Design review of a nanobody against a mycobacterial ANTAR domain protein

The site on this ANTAR domain-containing protein from Mycobacteriaceae posed a mixed chemical problem. A helix presented a tyrosine among small, mostly nonpolar residues, with arginines and glutamates close by, so a binder had to cover a hydrophobic patch while accommodating charges of both signs.

Target sequence: MAVLHGFLTEHDGYDDGKVQQCAEGVLVGLKRCTVDAASGEIDKVSARHHLDSRRVAHALVRLAQGVEPEADSNATAVARYEWGALLAGRRS

Starting nanobody (VHH): QLQLVESGGGLVQAGGSLRLSCTASGSYDQAGWFRQGPGKEREFVAVINVGTGSTYYVDSVKGRFTISRDNAKNTLYLQMNSLKSEDTAVYYCAARDGYINGDDYWGKGTRVTVSS

The predicted pose of the binder on its target:
């Protein structure tokens, strides 16, 4: 049971599924990879930097939206380091 | 393999300044500085995109640290001003040579100690 208890924890079981799926979609679109590969990449980045994958996914989605980061500057820095060149759409 | 060598660490008084350098043996697309303080987890402090020049700083160093790059010397810098005791850490340079497969390269680190 008991995972349906508090508002602060009501989405922990989902791990903000929309944000996670959006982050996977960003990677699929940019890298032309499978959803499973995108999910695995997010997990790899999270493990490498010792961050919650939800935080990494949030940061990636915000960067893809072009939104100025307002919180969690560590996750944002990680996402910029890992995916900044890809998001910039570098040519040459 | 890309090699990164940091230098410029040392002992400095609180309020002081220090410039770290990181010389790379090859090209890269993203680079940054991270640090690990005593008993703390590693954290990034600043990131730069080589192609656009875009920079990003974590909140704890905004306005005090400046990341920059000298293309001719293939050298990354971290100018650290208004240093605080909590900036005491081993500082590492990291770089990625593209956006494929998540491979990255890390320096051995340079120690910065900020005394009160």
């Amino acid at each position: 049971m008991a995972v349906l208890h508090g508002f602060l924890t009501e989405h922990d079981g989902y791990d903000d599924g929309k944000v996670q799926q959006c982050a996977e979609g960003v990677l699929v679109g940019l890298k032309r990879c499978t959803v499973d590969a995108a999910s695995g990449e997010i997990d790899k980045v999270s493990a490498r930097h010792h961050l919650d994958s939800r935080r990494v996914a949030h940061a990636l989605v915000r960067l893809a939206q072009g939104v100025e980061p307002e919180a969690d500057s560590n996750a944002t820095a990680v996402a910029r380091y890992e995916w900044g060149a890809l998001l910039a759409g570098r040519r040459s | 393999q890309l090699q990164l060598v940091e230098s410029g660490g040392g002992l400095v008084q609180a309020g002081g300044s220090l410039r770290l350098s990181c010389t790379a043996s090859g090209s890269y697309d993203q680079a940054g500085w991270f640090r690990q303080g005593p008993g703390k987890e590693r954290e990034f402090v600043a990131v730069i995109n080589v192609g656009t020049g875009s920079t990003y700083y974590v909140d704890s160093v905004k306005g005090r640290f400046t990341i920059s790059r000298d293309n001719a010397k293939n050298t990354l810098y971290l100018q650290m001003n208004s240093l605080k005791s909590e900036d005491t850490a081993v500082y590492y340079c990291a770089a990625r040579d593209g956006y494929i497969n998540g491979d990255d390269y890390w320096g051995k680190g340079t120690r910065v100690t900020v005394s009160s």

Residues are numbered sequentially along each chain, not by an antibody scheme. All structures and changes in binding came from computation, and none was measured.

At the start, the target's Tyr81 was surrounded by the binder's Gln30, Phe44, Val47, Ala94, Ala95, Arg96 and Asp104. The binder's Arg96 also formed a salt bridge with target Glu82, and its Tyr56 lay along the helix from target Ser73 to Arg80. Each candidate was made from the baseline, meaning the best design up to that point.

The first candidate combined Y99F and I100R. The binder's Tyr99 had rested against target Ala85 and Leu86, while Ile100 had no lasting contact. Predicted binding improved, and both edits entered the baseline. Phe99 kept the old contacts and added target Gly89, Arg90 and Arg91, while Arg100 stayed free. Elsewhere, binder Ser54 gained a hydrogen bond to target Arg80. Losing the hydroxyl may have let the ring settle closer, though neither edit was tested alone.

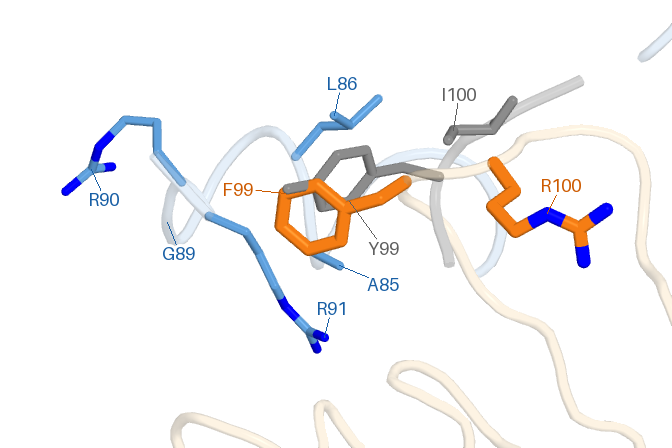
Y99F and I100R near target Ala85, Leu86 and Arg90, with old side chains gray, new ones orange and target residues blue. Throughout, dashed lines are the polar contacts of just the one model drawn; the text follows the consensus of the predictions, so the two can differ.

Next came G98S and D104T. The binder's Gly98 had grazed target Leu86, and its Asp104 had packed against target Tyr81 and hydrogen-bonded to it. The pair was computed to be strongly unfavorable and was dropped. No reliable pose emerged, so contacts could not explain the loss. Reduced loop flexibility or a branched side chain beside the tyrosine may have contributed.

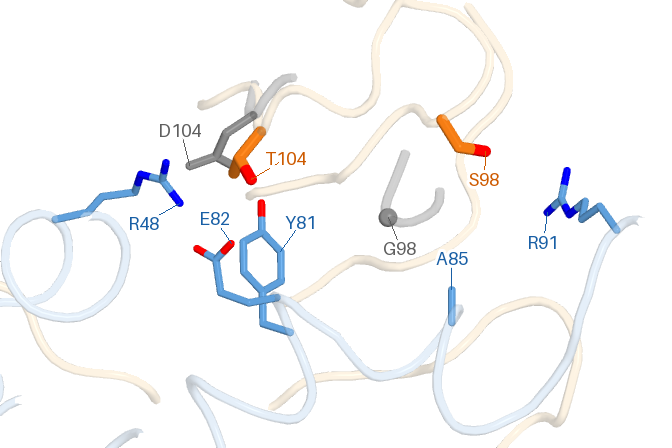
D104T and G98S, drawn in the baseline's pose with target Tyr81, Glu82 and Ala85.

D29Y and T55D altered the binder's Asp29, which lay against target Ala85, and Thr55, which brushed target Arg80. Predicted affinity decreased sharply, and the baseline stood. The nanobody adopted a different pose in which neither new residue held a contact, leaving the responsible edit unclear.

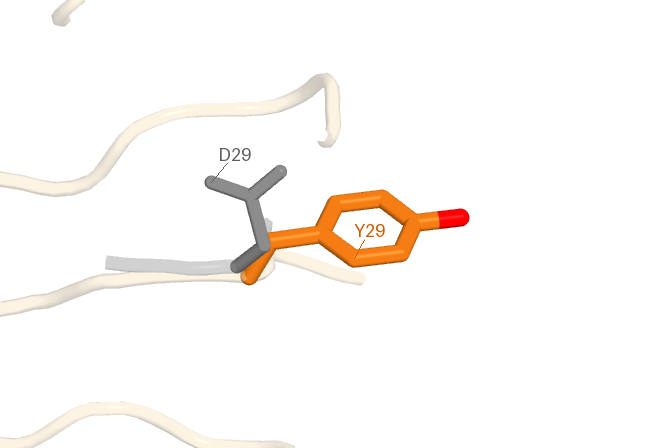
D29Y, with the baseline binder superimposed on the candidate's pose.

R96V was paired with G98T. The binder's Arg96 had contacted target Tyr81 and bridged to Glu82, while Gly98 sat at the edge of target Leu86. By the model, this candidate was far less likely to bind, and it was set aside. Val96 still touched both partners but could form no salt bridge, and Thr98 made a backbone hydrogen bond to target Lys31. The pose shifted, and binder Phe44 left target His49 and Val78. The charge pair may have helped hold the nanobody in register.

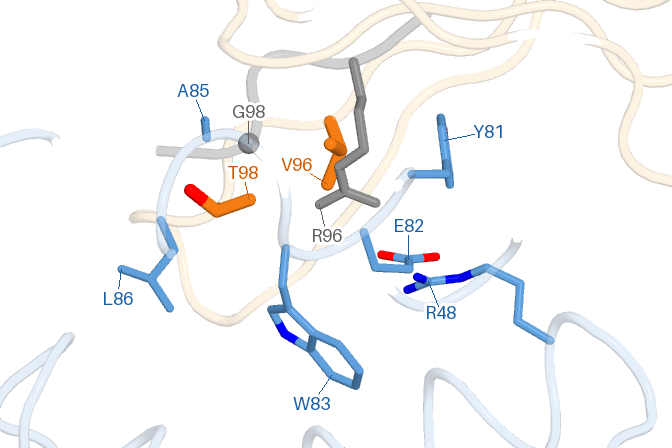
R96V and G98T beside target Arg48, Tyr81, Glu82 and Leu86.

S54D and Y56E placed two acids near target Arg80. The binder's Ser54 had hydrogen-bonded to that arginine, and its Tyr56 had covered target Glu68, Ser73, Thr76, Ala77 and Arg80. Predicted binding was greatly reduced, and neither edit was kept. Glu56 did form a salt bridge with Arg80 but otherwise touched only Ala77, and Asp54 found no partner. An ion pair was probably poor compensation for the ring's broad packing.

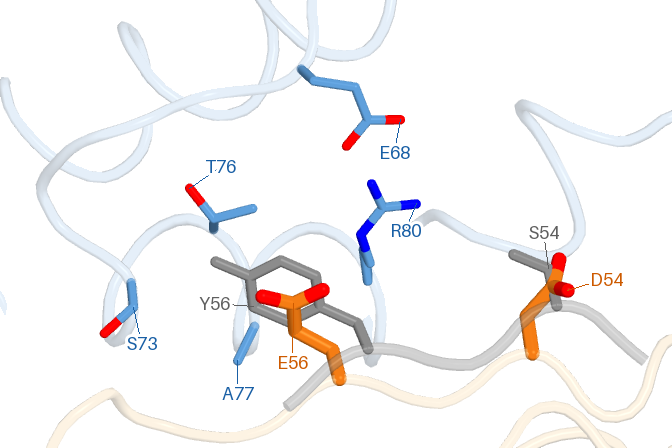
Y56E and S54D with target Ser73, Thr76, Ala77 and Arg80.

A94F and Y105L changed two binder residues near target Tyr81, with Ala94 directly against it and Tyr105 only just in reach. The result was computed to be highly unfavorable, leaving the baseline in place. Phe94 still met the tyrosine and Leu105 made no stable contact, but the backbone hydrogen bond from binder Ala95 to Tyr81 disappeared. The added bulk at 94 may have crowded a snug pocket.

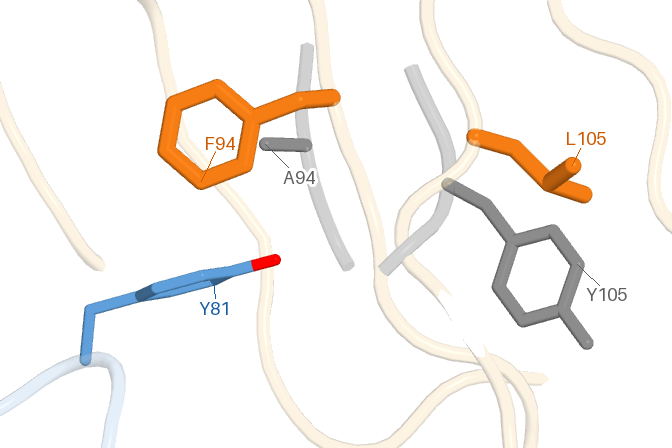
A94F and Y105L around target Tyr81.

Another candidate carried G32D and R96Y. The binder's Gly32 had lightly touched target Tyr81, and its Arg96 had engaged both Tyr81 and Glu82. Predicted affinity fell steeply, and the edits were discarded. The model could not place this binder with confidence. Removing a positive charge and adding a negative one near the target's glutamate was a plausible cause.

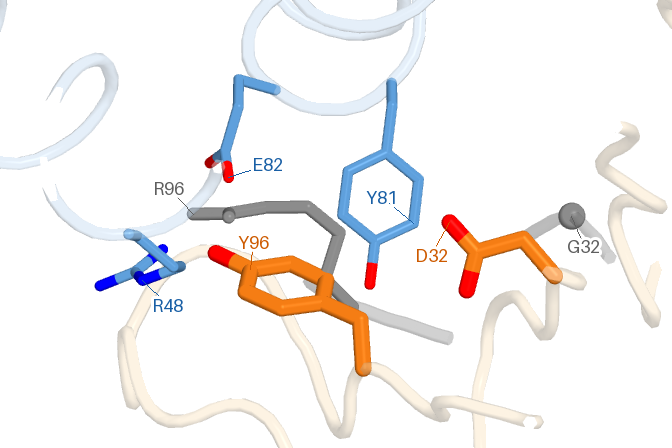
R96Y and G32D near target Arg48, Tyr81 and Glu82.

Y56N and R96V replaced the binder tyrosine that lay along the target helix and the binder arginine that paired with target Glu82. The model rated the candidate much less likely to bind, and it went no further. There was no dependable pose to inspect, although giving up both the aromatic surface and the charge pair could account for the result.

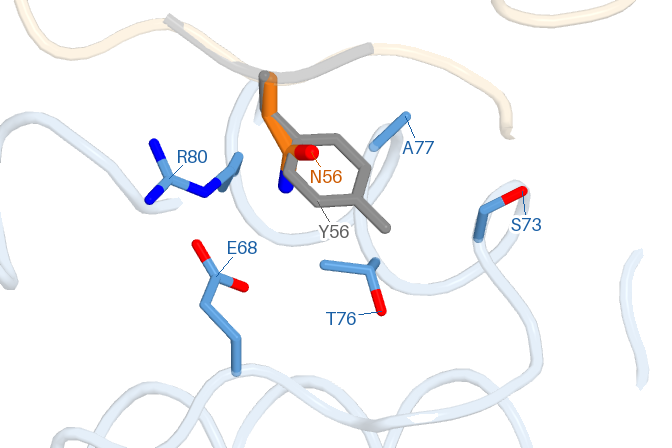
Y56N, placed in the baseline's pose beside target Ser73, Thr76, Ala77 and Arg80.

Q30V and D104S followed. The binder's Gln30 had hydrogen-bonded to the backbone of target Arg80 and touched Tyr81, Gly84 and Ala85, while its Asp104 hydrogen-bonded to Tyr81. Predicted affinity increased, and this became the baseline. Val30 lay against Tyr81 and Ala85 without the backbone bond, and Ser104 preserved both the packing and the hydrogen bond to Tyr81. A nonpolar neighbor and a small neutral partner may have suited the partly buried ring. Since position 104 did not need a charge, the earlier loss with threonine more likely reflected its branching or the accompanying G98S.

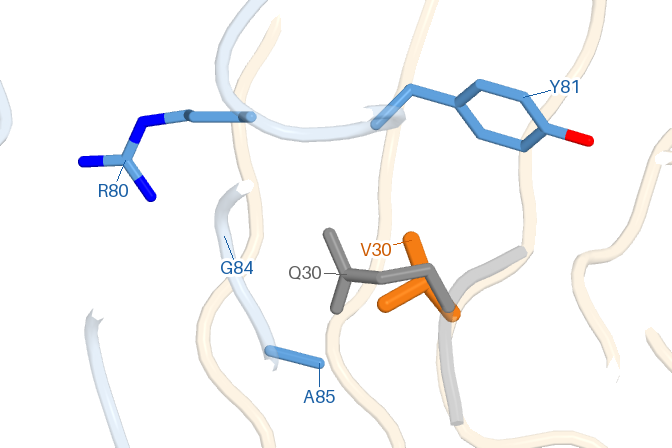
Q30V with target Arg80, Tyr81, Gly84 and Ala85.

Y56Q and R96H were then tried. In this baseline, binder Tyr56 spanned target Ser73, Thr76, Ala77 and Arg80, and binder Arg96 retained its bridge to target Glu82. Predicted binding dropped by a wide margin, so the baseline was retained. Gln56 no longer reached Ser73, and His96 exchanged the salt bridge for a hydrogen bond to the backbone of target Tyr81. Each replacement appeared to reproduce only part of the original interaction.

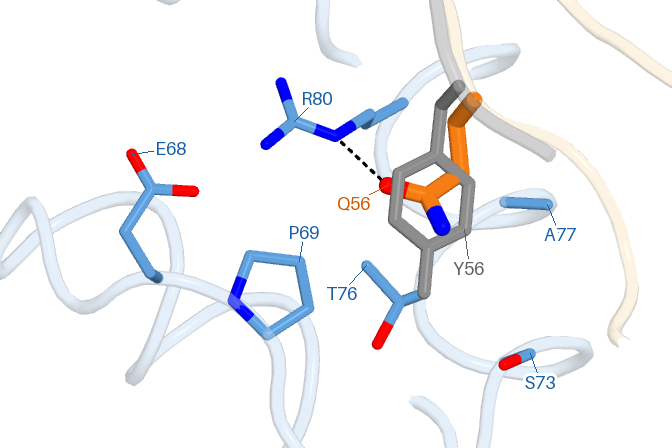
Y56Q along target Ser73, Thr76, Ala77 and Arg80.

N49D and G51I involved the binder's Asn49, in marginal contact with target Gly84, Ala85 and Ala88, and its Gly51, which had no regular partner. The edits were computed to be favorable and were carried forward. Asp49 formed a salt bridge with target Arg90, and Ile51 packed against the same residue. Binder Arg42 also gained a hydrogen bond to target His50. Arginine offers both a charged tip and an aliphatic stem, so the edits may have been complementary, though their shares were not separated.

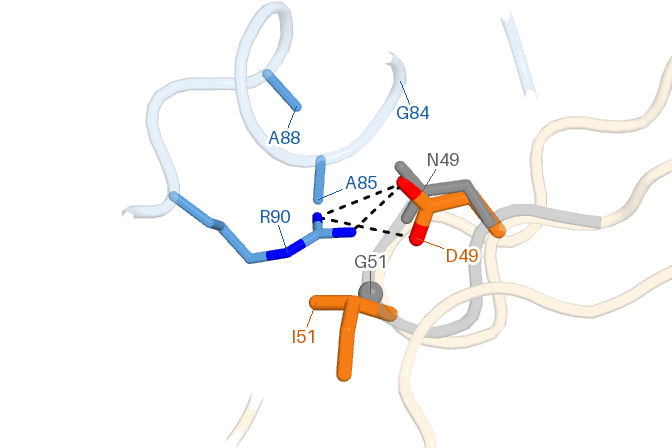
N49D and G51I near target Gly84, Ala85, Ala88 and Arg90.

V30A and R96V shortened two binder side chains that touched target Tyr81, one of which also supplied the bridge to Glu82. A large decrease in predicted affinity ruled the candidate out. It gave no trustworthy pose, but thinner packing around the tyrosine and the missing charge were reasonable suspects.

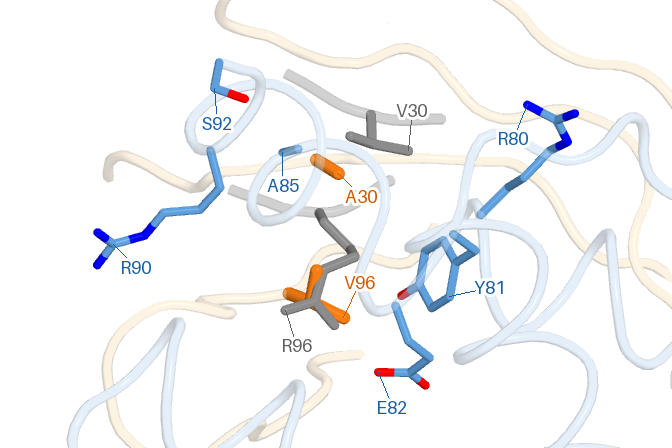
R96V and V30A with target Arg80, Tyr81, Glu82 and Ala85.

S54D appeared again, now with G98Q. Binder Ser54 had been hydrogen-bonded to target Arg80, and binder Gly98 skimmed target Arg91 and Ser92. Predicted binding was essentially unchanged, and the baseline stayed as it was. Neither new residue held a contact. The serine's hydrogen bond therefore seemed dispensable, which pointed to Y56E as the likelier cause of the earlier loss with two acids. Glycine was evidently not required at 98 either, at least in this baseline.

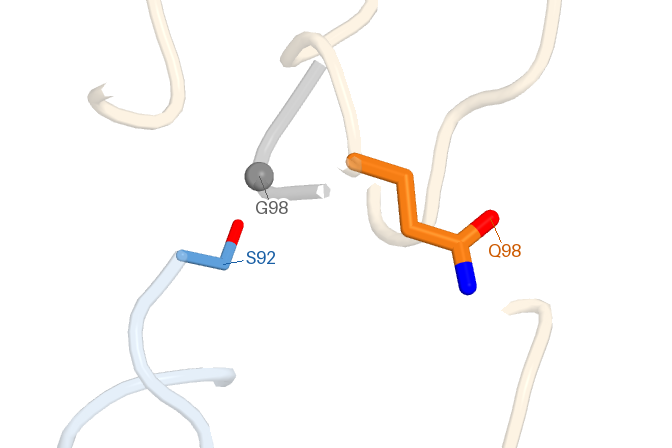
G98Q beside target Ser92.

V47Y and T55E changed the binder's Val47, nestled against target Ala77, Arg80 and Tyr81, and its Thr55, at the fringe of Arg80. By the model, binding became far less likely, and both edits were rejected. Tyr47 lost Ala77, Glu55 engaged nothing consistently, and binder Phe44 came away from target His49, Val78 and Tyr81. The larger ring probably disturbed the neighboring hydrophobic packing.

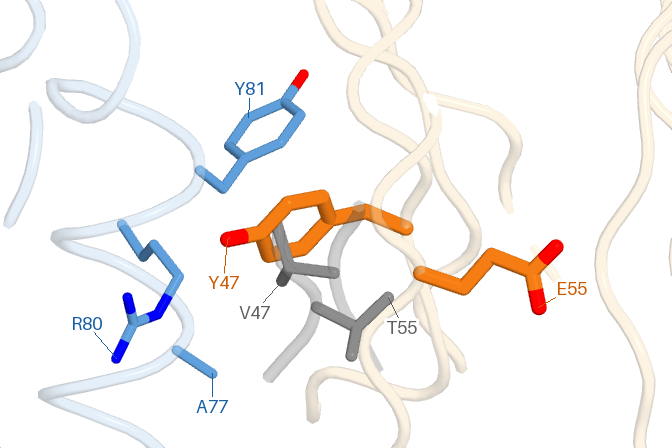
V47Y and T55E against target Ala77, Arg80 and Tyr81.

Y56L and R96K put leucine in place of the binder ring that stretched from target Glu68 to Arg80, and lysine in place of the arginine bridging to target Glu82. Predicted binding was much reduced, and the baseline held. Lys96 kept the salt bridge but sat near the like charge of target Arg91, while Leu56 reached only target Thr76 and Ala77. The smaller footprint at 56, the lysine's different geometry, or both may have been responsible.

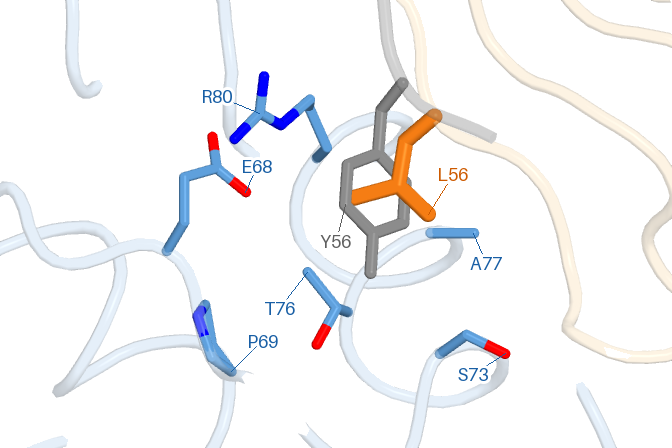
Y56L with target Glu68, Ser73, Thr76, Ala77 and Arg80.

R96W and Y105V replaced binder Arg96, the partner of target Tyr81 and Glu82, and binder Tyr105, which only brushed Tyr81. This combination was computed to be very unfavorable and was not adopted. Its pose was too uncertain to interpret, though tryptophan could not have supplied the salt bridge and may have been too bulky.

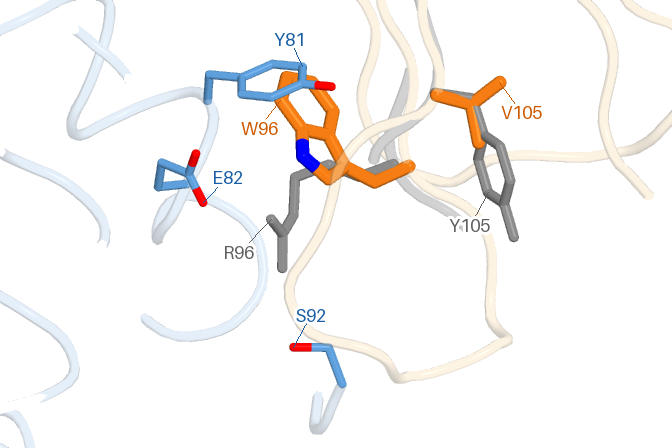
R96W and Y105V, overlaid on the baseline's pose with target Tyr81, Glu82 and Ser92.

The best design overall was the baseline established by N49D and G51I, which also carried Q30V, Y99F, I100R and D104S. Its predicted binding was greatly improved over the start, and its interface was modelled with confidence.

Final nanobody: QLQLVESGGGLVQAGGSLRLSCTASGSYDVAGWFRQGPGKEREFVAVIDVITGSTYYVDSVKGRFTISRDNAKNTLYLQMNSLKSEDTAVYYCAARDGFRNGDSYWGKGTRVTVSS

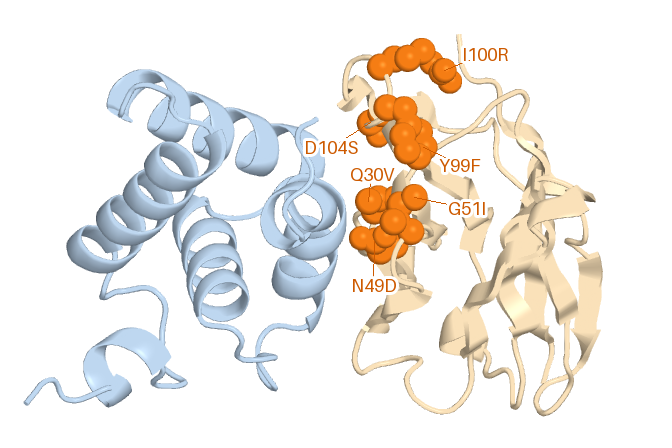
The whole final complex, with the target pale blue, the binder pale orange and side chains that differ from the start as orange spheres.

The predictions favored a binder that enclosed target Tyr81 closely, using compact side chains at Val30, Val47 and Ala94, the ring of Phe44, and hydrogen bonds from Ser104 and the Ala95 backbone. They also favored keeping binder Tyr56 as a broad aromatic surface along the helix, and binder Arg96 as the partner of target Glu82. Every candidate that replaced either fared far worse in the model, although each carried a second edit. Toward the rim, they favored acidic and aliphatic groups around target Arg90, supplied in the final design by binder Asp29, Asp49 and Ile51. Binder Phe99 and Arg100 arrived with a predicted gain but were not among the final contacts, and positions 54 and 98 showed some tolerance.

On this evidence, the things to avoid were large rings at binder positions 47 and 94, smaller or non-aromatic residues at 56, substitutes for arginine at 96, and acids at 54 to 56, which never brought a predicted gain despite lying near target Arg80.